# Antibody Fv design against a DUF115 domain-containing protein

Target, a DUF115 domain-containing protein from Actinomycetes (residues unprefixed): MEVNDFYWYSRQITDQLAPKISPKYRPIVLASGGAGAWDLAIPILVGALSKEDVVITTAEKDALRELMEFRREPLTYLEQIRTSD

Starting Fv (heavy chain H:, light chain L:, each numbered sequentially): VH: DVQLQESGPSLVKPSQTLSLTCSVTGDSVTSGFWSWIRKFPGNRLEYMGYVAEGGLIFYNPSLKSRISITRDTSKNQYYLDLNSVTTEDTATYYCANGPPFYWGQGTLVTVSA VL: DIVLTQSPATLSVTPGNSVSLSCRASQSVRSFLHWYQQKSHESPRLLIKFASTLASGIPSRFSGSGSGTDFTLSINSVETEDFGMYFCQQSFRQPVTFGGGTKLEIK

In silico complex, binder last:
Amino acid sequence: MEVNDFYWYSRQITDQLAPKISPKYRPIVLASGGAGAWDLAIPILVGALSKEDVVITTAEKDALRELMEFRREPLTYLEQIRTSD
Amino acid sequence: DVQLQESGPSLVKPSQTLSLTCSVTGDSVTSGFWSWIRKFPGNRLEYMGYVAEGGLIFYNPSLKSRISITRDTSKNQYYLDLNSVTTEDTATYYCANGPPFYWGQGTLVTVSA
Amino acid sequence: DIVLTQSPATLSVTPGNSVSLSCRASQSVRSFLHWYQQKSHESPRLLIKFASTLASGIPSRFSGSGSGTDFTLSINSVETEDFGMYFCQQSFRQPVTFGGGTKLEIK
């Protein structure tokens, strides 16, 4: 994964998943992403999904894992997210 | 909320450079991905490339080194330059923001002697 | 490049009936698959994003399903304004690619 891919996928997965998190976290994620700070937006999105017990698909979780691993972020909250399939 | 409007010539001669402008309102070209897409006669769509935040660029290898996509953040515009056009470059050209894409109205460019 | 194959090429339907349009990818695009409608002399209009999410302002008679390589756009109770071209688009791998389209026409 190259830097261009990180930006490309981060914006898309956030568009897909941000509607599923509450107004407590959603504005922060969207503002960080809108400013181009995807290295901040993605961990915040993952933390919000985990803390709010949002169910996502395996494909969505795998996409988030790839992004977190590219940034060498801890996977602790990510692995707690439940999948619907 | 985002509106995109293509402008430029509708007729270009072979071997010339095709130059188009996309004017953007409702959002800033300083962030996000700003694309050019074309539709050939017969309804085949081709993704041409993007310019994005941080100066990130992608060009479809099918266009080789003929393509350049640039932006002017002070005018909130981005541009397509396609060098050395032939009649095979006749198409409707769209600017688009995404993916998923929100499209401009499109502009038909005919390449003819 | 990832090839998107749409079927059928043309679909004739009587208003009020329901239809399904197919998009098959040559390799997995996960959920990064989007559907557009394009009427004559208009720009494409986003209908479904990320395989199954209805875009803002799109009637609920449109729906999408699928993941990986097999995707379906469904139109429940087709209306006269629904006739036109429909195409899928993947955004998983560069370059972005589009399907060849399905023409929805009145029977």
């Amino acid at each position: 994964m190259e830097v261009n891919d990180f930006y490309w996928y981060s914006r898309q997965i956030t568009d897909q998943l941000a509607p599923k998190i509450s107004p407590k976290y959603r504005p922060i994620v969207l503002a960080s992403g809108g400013a181009g700070a995807w290295d901040l937006a993605i961990p915040i999105l993952v933390g919000a999904l985990s803390k709010e017990d949002v169910v996502i698909t395996t494909a969505e979780k795998d996409a988030l894992r790839e992004l977190m691993e590219f940034r060498r972020e801890p996977l602790t909250y990510l692995e707690q997210i439940r999948t619907s399939d | 909320d985002v509106q995109l409007q293509e402008s430029g010539p509708s007729l270009v001669k072979p071997s010339q450079t095709l130059s188009l402008t996309c004017s953007v309102t409702g959002d800033s070209v300083t962030s996000g991905f700003w694309s050019w897409i074309r539709k050939f006669p017969g309804n085949r769509l081709e993704y041409m490339g993007y310019v994005a935040e941080g100066g990130l660029i992608f060009y479809n290898p099918s266009l080789k080194s003929r393509i350049s996509i640039t932006r002017d953040t002070s005018k909130n515009q981005y541009y397509l330059d396609l060098n050395s056009v032939t009649t095979e470059d006749t198409a409707t050209y769209y600017c688009a923001n995404g993916p998923p894409f929100y499209w401009g109205q499109g502009t038909l460019v005919t390449v003819s002697a | 490049d990832i090839v998107l194959t749409q079927s059928p090429a043309t679909l004739s339907v009587t208003p009020g009936n329901s239809v399904s349009l197919s998009c098959r990818a040559s390799q997995s695009v996960r959920s990064f698959l989007h559907w557009y409608q394009q009427k004559s002399h208009e720009s494409p209009r986003l209908l479904i994003k990320f395989a199954s999410t209805l875009a803002s302002g799109i009637p609920s008679r449109f729906s999408g399903s699928g993941s990986g390589t097999d995707f379906t756009l469904s139109i429940n109770s087709v209306e006269t304004e629904d006739f036109g071209m429909y195409f899928c688009q993947q955004s998983f791998r560069q370059p972005v690619t589009f399907g060849g389209g399905t023409k929805l026409e009145i029977k």

All structures and binding effects described here were predicted by computation, and none was measured.

## The surface around Trp8

Trial 1 made H:P99L in CDR-H3, where the proline rested against Trp8 and Gln12. Following this substitution, the complex showed greatly impaired predicted binding, and the starting design remained the incumbent. Leucine touched the same residues, and L:Phe32 gained contact with Ala63, so the contacts did not explain the loss. Proline's rigid ring may have helped to shape the loop.

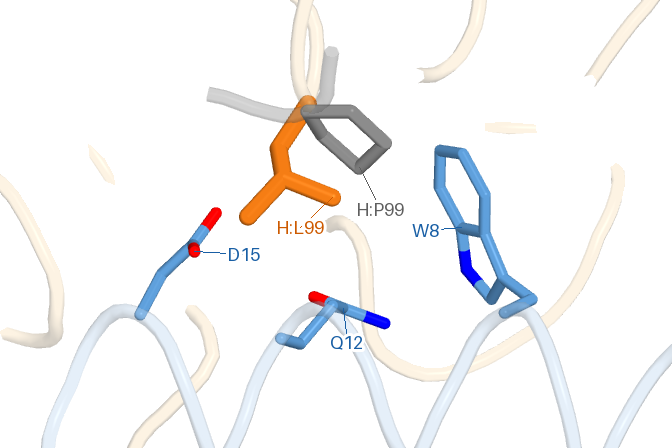
H:P99L beside Trp8, Gln12 and Asp15, with the old side chain in gray, the new one in orange and target residues in blue. Dashes in these pictures mark polar contacts in a single prediction; the discussion ignores those that don't recur across predictions.

Trial 2 combined H:P99L with L:Q94R in CDR-L3, whose glutamine also lay against Trp8. The verdict on the pair was reduced predicted binding. L:Arg94 kept the Trp8 contact, hydrogen-bonded to Asn4 and formed a salt bridge with Asp5, while H:Leu99 additionally reached Arg11. The loss was smaller than with H:P99L alone, suggesting that the arginine's charge pairing partly offset the leucine's cost.

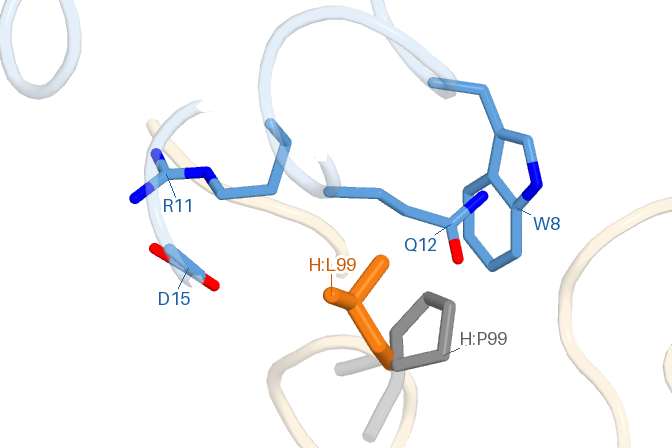
H:P99L with target residues Trp8, Arg11, Gln12 and Asp15.

Trial 3 introduced H:F33D in CDR-H1, replacing a ring nestled among Tyr7, Trp8 and Arg11. The predicted outcome was a loss of affinity. Aspartate hydrogen-bonded to Tyr7 but gave up Trp8 and Arg11, and H:Glu53 lost its hydrogen bond to Trp38. A small, charged side chain probably could not replace the broad nonpolar surface of phenylalanine.

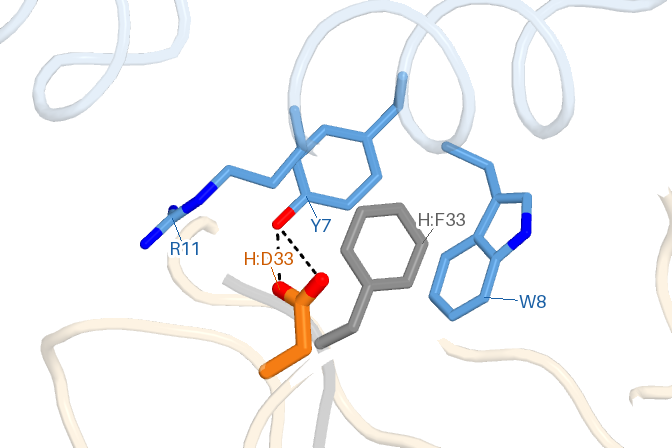
H:F33D beside the target's Tyr7, Trp8 and Arg11.

## Glu66 and the aromatic patch

Trial 4 made L:R30E in CDR-L1, where arginine formed a salt bridge with Glu66. This binder was predicted to be a far weaker hit than the incumbent. The model could not place it reliably on the target, so its new contacts were unknown. Repulsion between the new glutamate and Glu66 was a plausible cause.

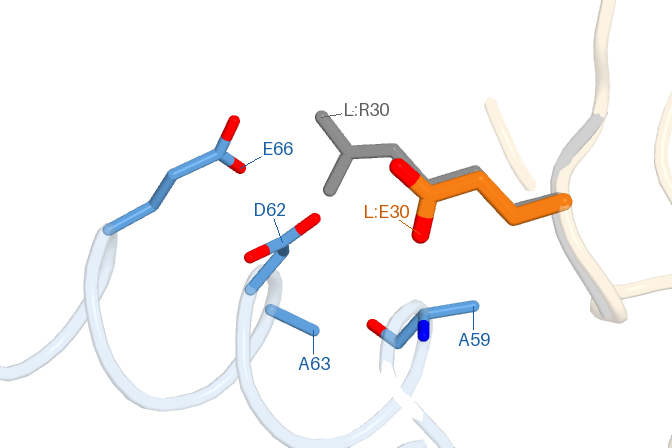
L:R30E laid onto the earlier design's pose, near target residues Ala59, Asp62, Ala63 and Glu66.

Trial 5 paired H:G98V in CDR-H3 with L:S91T in CDR-L3. The glycine only grazed Trp8, while the serine made backbone hydrogen bonds to Trp8 and Gln12 and a side-chain bond to Gln12. Following these substitutions, the modelled complex showed impaired binding. Both new residues packed against Trp8 and the hydrogen bonds survived, leaving no evident cause among the contacts. Either β-branched side chain might have crowded the site or strained its loop.

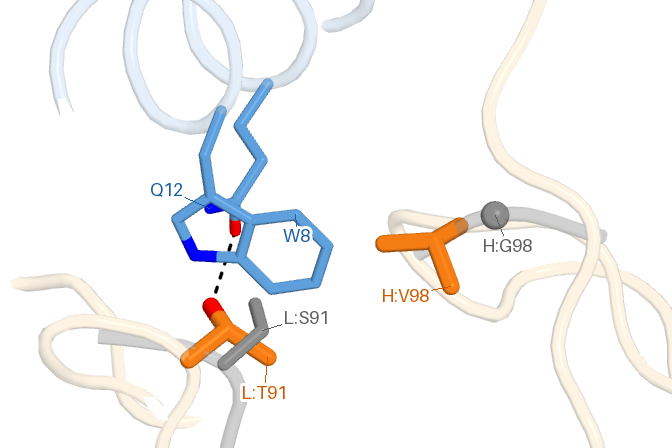
L:S91T and H:G98V around the target's Trp8 and Gln12.

Trial 6 tested H:P100R in CDR-H3 with L:F92Y in CDR-L3. The proline had no consistent target partner, and the phenylalanine leaned on Tyr9. The computed verdict was reduced binding. L:Tyr92 kept Tyr9 and added a hydrogen bond to Glu66, while H:Arg100 formed a salt bridge with Asp15 but sat close to Arg11. That repulsion or the loss of proline's stiffness may have outweighed the new bonds, though the tyrosine could also have contributed.

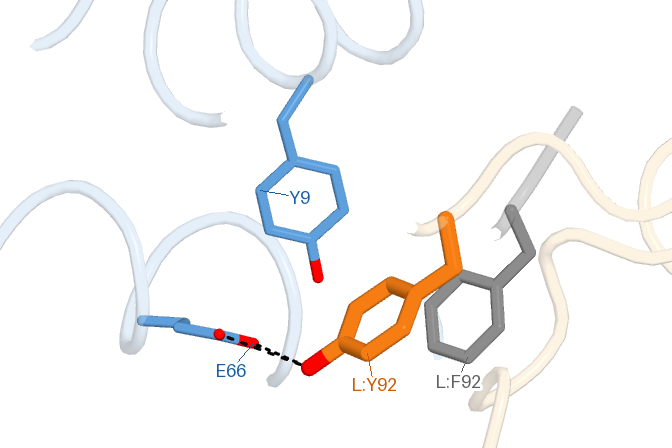
L:F92Y with target residues Tyr9 and Glu66.

Trial 7 combined H:F33G, removing the ring that met Tyr7, Trp8 and Arg11, with H:I57L in CDR-H2, where the backbone hydrogen-bonded to Asn4. The prediction was a loss of affinity. H:Gly33 scarcely reached Arg11, and H:Leu57 held no stable contact. As in trial 3, lost aromatic packing was a likely cause, although the leucine's share could not be separated.

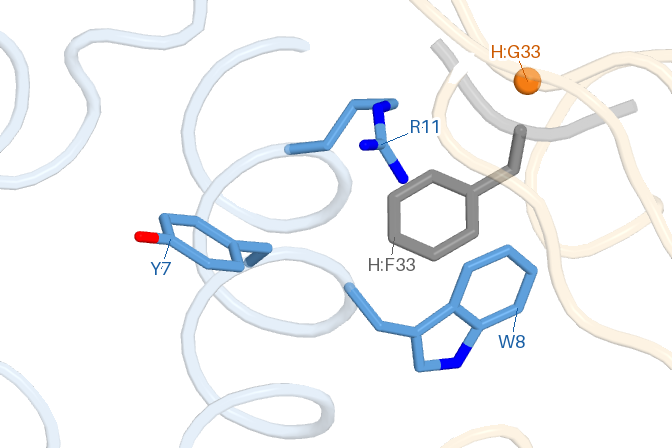
H:F33G beside the target's Tyr7, Trp8 and Arg11.

Trial 8 made L:R30T, at the salt bridge to Glu66, and L:V96T, at a CDR-L3 contact with Trp8. The variant was predicted to be a comparable hit to the incumbent and was not kept. L:Thr30 only brushed Tyr9 and L:Thr96 only brushed Trp8, but L:Ser91 now packed against Trp8, and L:Arg93 and the L:Gln94 backbone engaged Asp5. These gains may have balanced the losses. The Glu66 bridge thus seemed dispensable, pointing to charge reversal as the problem in trial 4.

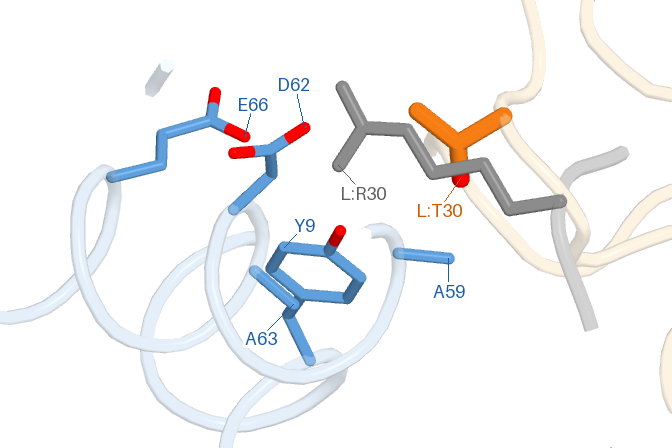
L:R30T with target residues Tyr9, Ala59, Asp62, Ala63 and Glu66.

## Contacts at Gly34, Gln16 and Gln12

Trial 9 introduced H:S31D in CDR-H1, where serine hydrogen-bonded to the backbone of Gly34. Following the substitution, predicted binding was essentially unchanged, and the incumbent stayed. Aspartate lay against Gly34 without that bond, while the L:Gln94 backbone gained one to Asp5. The serine's bond apparently mattered little or was compensated.

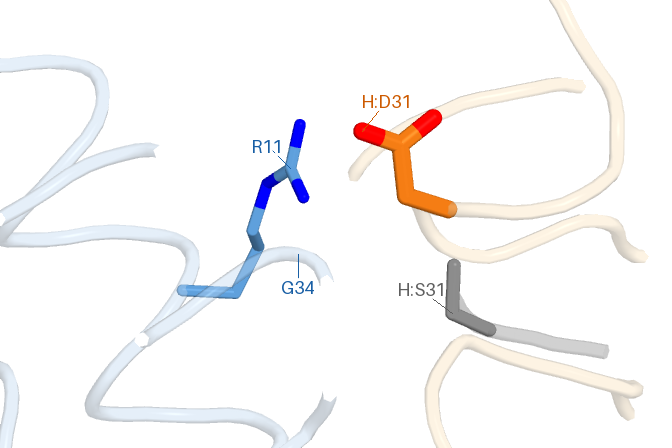
H:S31D near the target's Arg11 and Gly34.

Trial 10 made L:S31N in CDR-L1, where serine was in marginal contact with Gln16. The verdict was improved predicted binding, and this variant became the incumbent. Asparagine also touched Gln16 only lightly, so the contacts did not account for the gain. Its longer side chain, with an amide that can both donate and accept hydrogen bonds, may have suited the neighbouring glutamine.

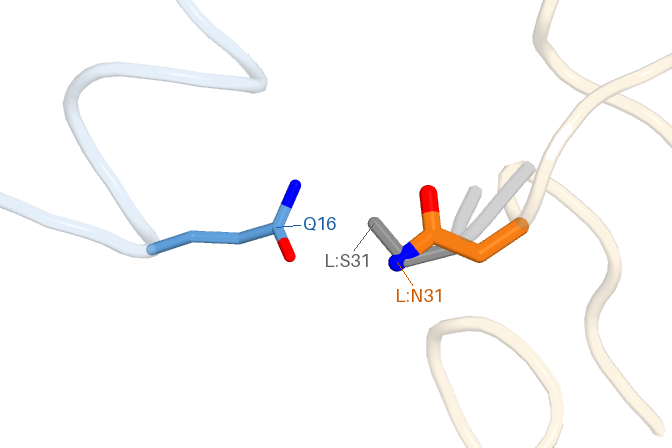
L:S31N beside the target's Gln16.

Trial 11 combined H:E53D in CDR-H2 with L:F92Y at the Tyr9 contact. In the new incumbent, the glutamate formed a salt bridge with Arg11, touched Gly34, Gly36 and Trp38, and hydrogen-bonded to Trp38. The predicted outcome was a large loss of affinity. H:Asp53 kept Arg11 and Gly34 but lost Gly36 and Trp38, H:Ser31 lost its packing against Gly34, and L:Tyr92 again bonded to Glu66. The shorter acid perhaps could not span Arg11 and Trp38, but the tyrosine, present in a second losing pair, was also suspect.

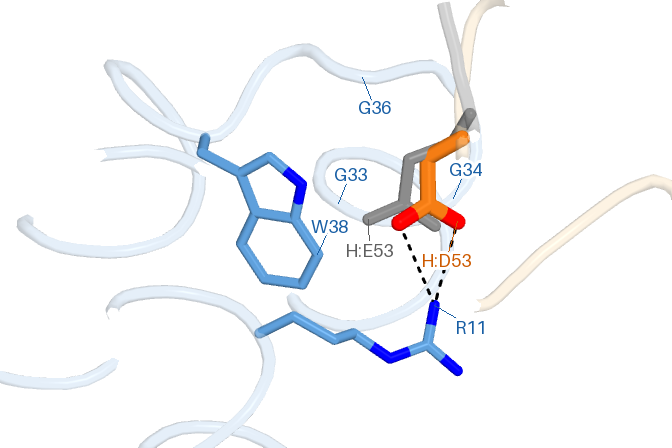
H:E53D with target residues Arg11, Gly33, Gly34, Gly36 and Trp38.

Trial 12 brought together H:P99L and L:S91T, at positions that both contacted Trp8 and Gln12. The resulting binder was modelled as a much weaker hit than the incumbent. Leucine retained both partners, but threonine kept only the bonds to Gln12, and L:Arg30 lost a hydrogen bond to Tyr9. H:P99L had been very costly alone and could have explained the result, with the looser hold on Trp8 possibly adding to it.

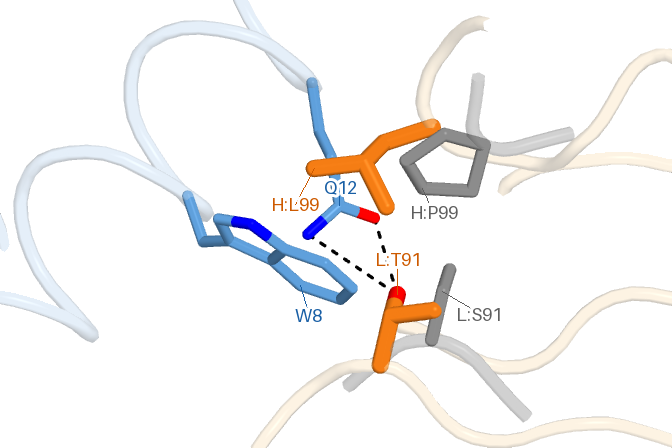
L:S91T and H:P99L around the target's Trp8 and Gln12.

## The helix from Asp5 to Asp15

Trial 13 paired H:G32D in CDR-H1 with L:Q94R. The glycine lay just within reach of Arg11, and the glutamine rested on Trp8. Following these substitutions, the complex showed improved predicted binding, and both joined L:S31N in the incumbent. H:Asp32 formed a salt bridge with Arg11, which H:Glu53 relinquished. L:Arg94 paired with Asp5 and touched Asn4, as H:Tyr50 and H:Leu56 now did too. Matching charges on the target helix probably helped, in keeping with trial 2, though neither substitution was tested alone.

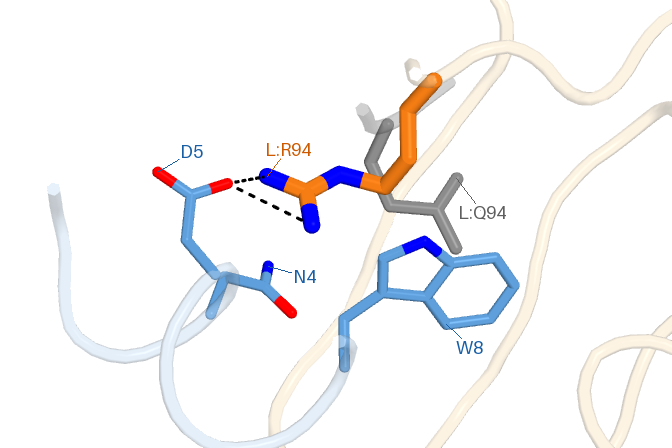
L:Q94R with target residues Asn4, Asp5 and Trp8.

Trial 14 combined H:E53D with L:F32Y in CDR-L1. By then the glutamate touched Tyr7 and Gly36 and hydrogen-bonded to the Gly36 backbone, while the phenylalanine lay against Tyr9 and Gln12. The computed verdict was improved binding, and both substitutions were carried forward. H:Asp53 merely skimmed Ala35 and Gly36, L:Tyr32 kept only Gln12, and H:Ser31 regained Gly34. These sparser contacts did not explain the gain. With H:Asp32 now holding Arg11, a shorter acid at H:53 may have been easier to accommodate than in trial 11.

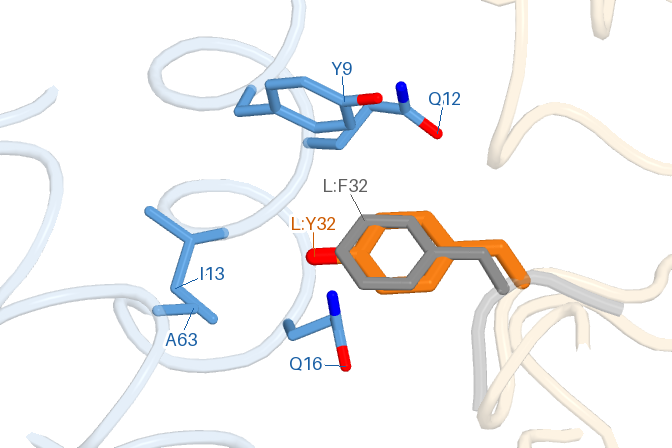
L:F32Y among target residues Tyr9, Gln12, Ile13, Gln16 and Ala63.

Trial 15 made H:F58Y in CDR-H2 and H:F101K in CDR-H3, where the rings had only glancing contact with Asn4 and Asp15, respectively. The predicted outcome was a loss of affinity, and the incumbent stood. H:Tyr58 stayed at the fringe of Asn4, and H:Lys101 approached Arg11 and Asp15 without forming a salt bridge. As in trial 6, a positive charge near Arg11 may have been unfavourable, although neither substitution's effect was isolated.

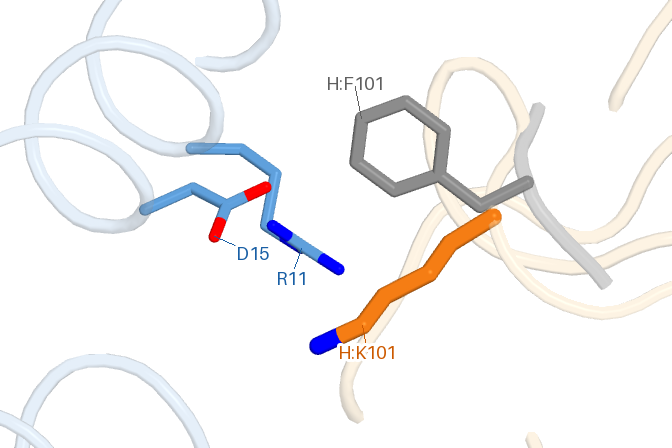
H:F101K near the target's Arg11 and Asp15.

## The interface as a whole

The best design came from trial 14 and carried H:G32D, H:E53D, L:S31N, L:F32Y and L:Q94R. It was predicted to bind far better than the starting Fv, and its interface was modelled with confidence.

Final sequence: VH: DVQLQESGPSLVKPSQTLSLTCSVTGDSVTSDFWSWIRKFPGNRLEYMGYVADGGLIFYNPSLKSRISITRDTSKNQYYLDLNSVTTEDTATYYCANGPPFYWGQGTLVTVSA VL: DIVLTQSPATLSVTPGNSVSLSCRASQSVRNYLHWYQQKSHESPRLLIKFASTLASGIPSRFSGSGSGTDFTLSINSVETEDFGMYFCQQSFRRPVTFGGGTKLEIK

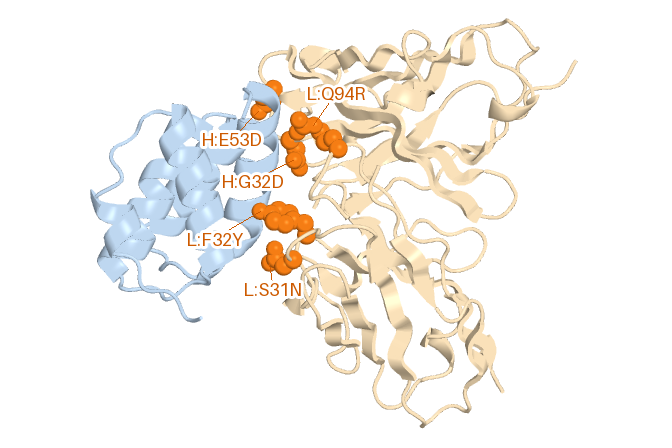
The final complex, with the target in pale blue, the binder in pale orange and side chains that differ from the start as orange spheres.

The predictions favoured a closely fitted core on the helix bearing Tyr7, Trp8, Tyr9 and Gln12. That meant an aromatic ring at H:33, proline at H:99 and a small, hydrogen-bonding serine at L:91, supported by packing from H:Tyr50, H:Leu56, L:Tyr32, L:Phe50, L:Phe92 and L:Val96. Around the core they favoured complementary polar groups: an acid at H:32 for Arg11, arginine at L:94 for Asp5, and asparagine at L:31, which hydrogen-bonded to Gln16 in the final model. The framework residue L:Lys49 supplied a salt bridge to Asp15.

The predictions argued against removing the H:33 ring, replacing H:Pro99 with leucine, or placing an acid at L:30 opposite Glu66. Less certainly, since the evidence came from paired substitutions, they disfavoured extra β-branched bulk beside Trp8, tyrosine at L:92 and positive CDR-H3 side chains near Arg11. Added contacts alone were a poor guide, and predicted binding was best when the core was preserved and the charges around it were matched.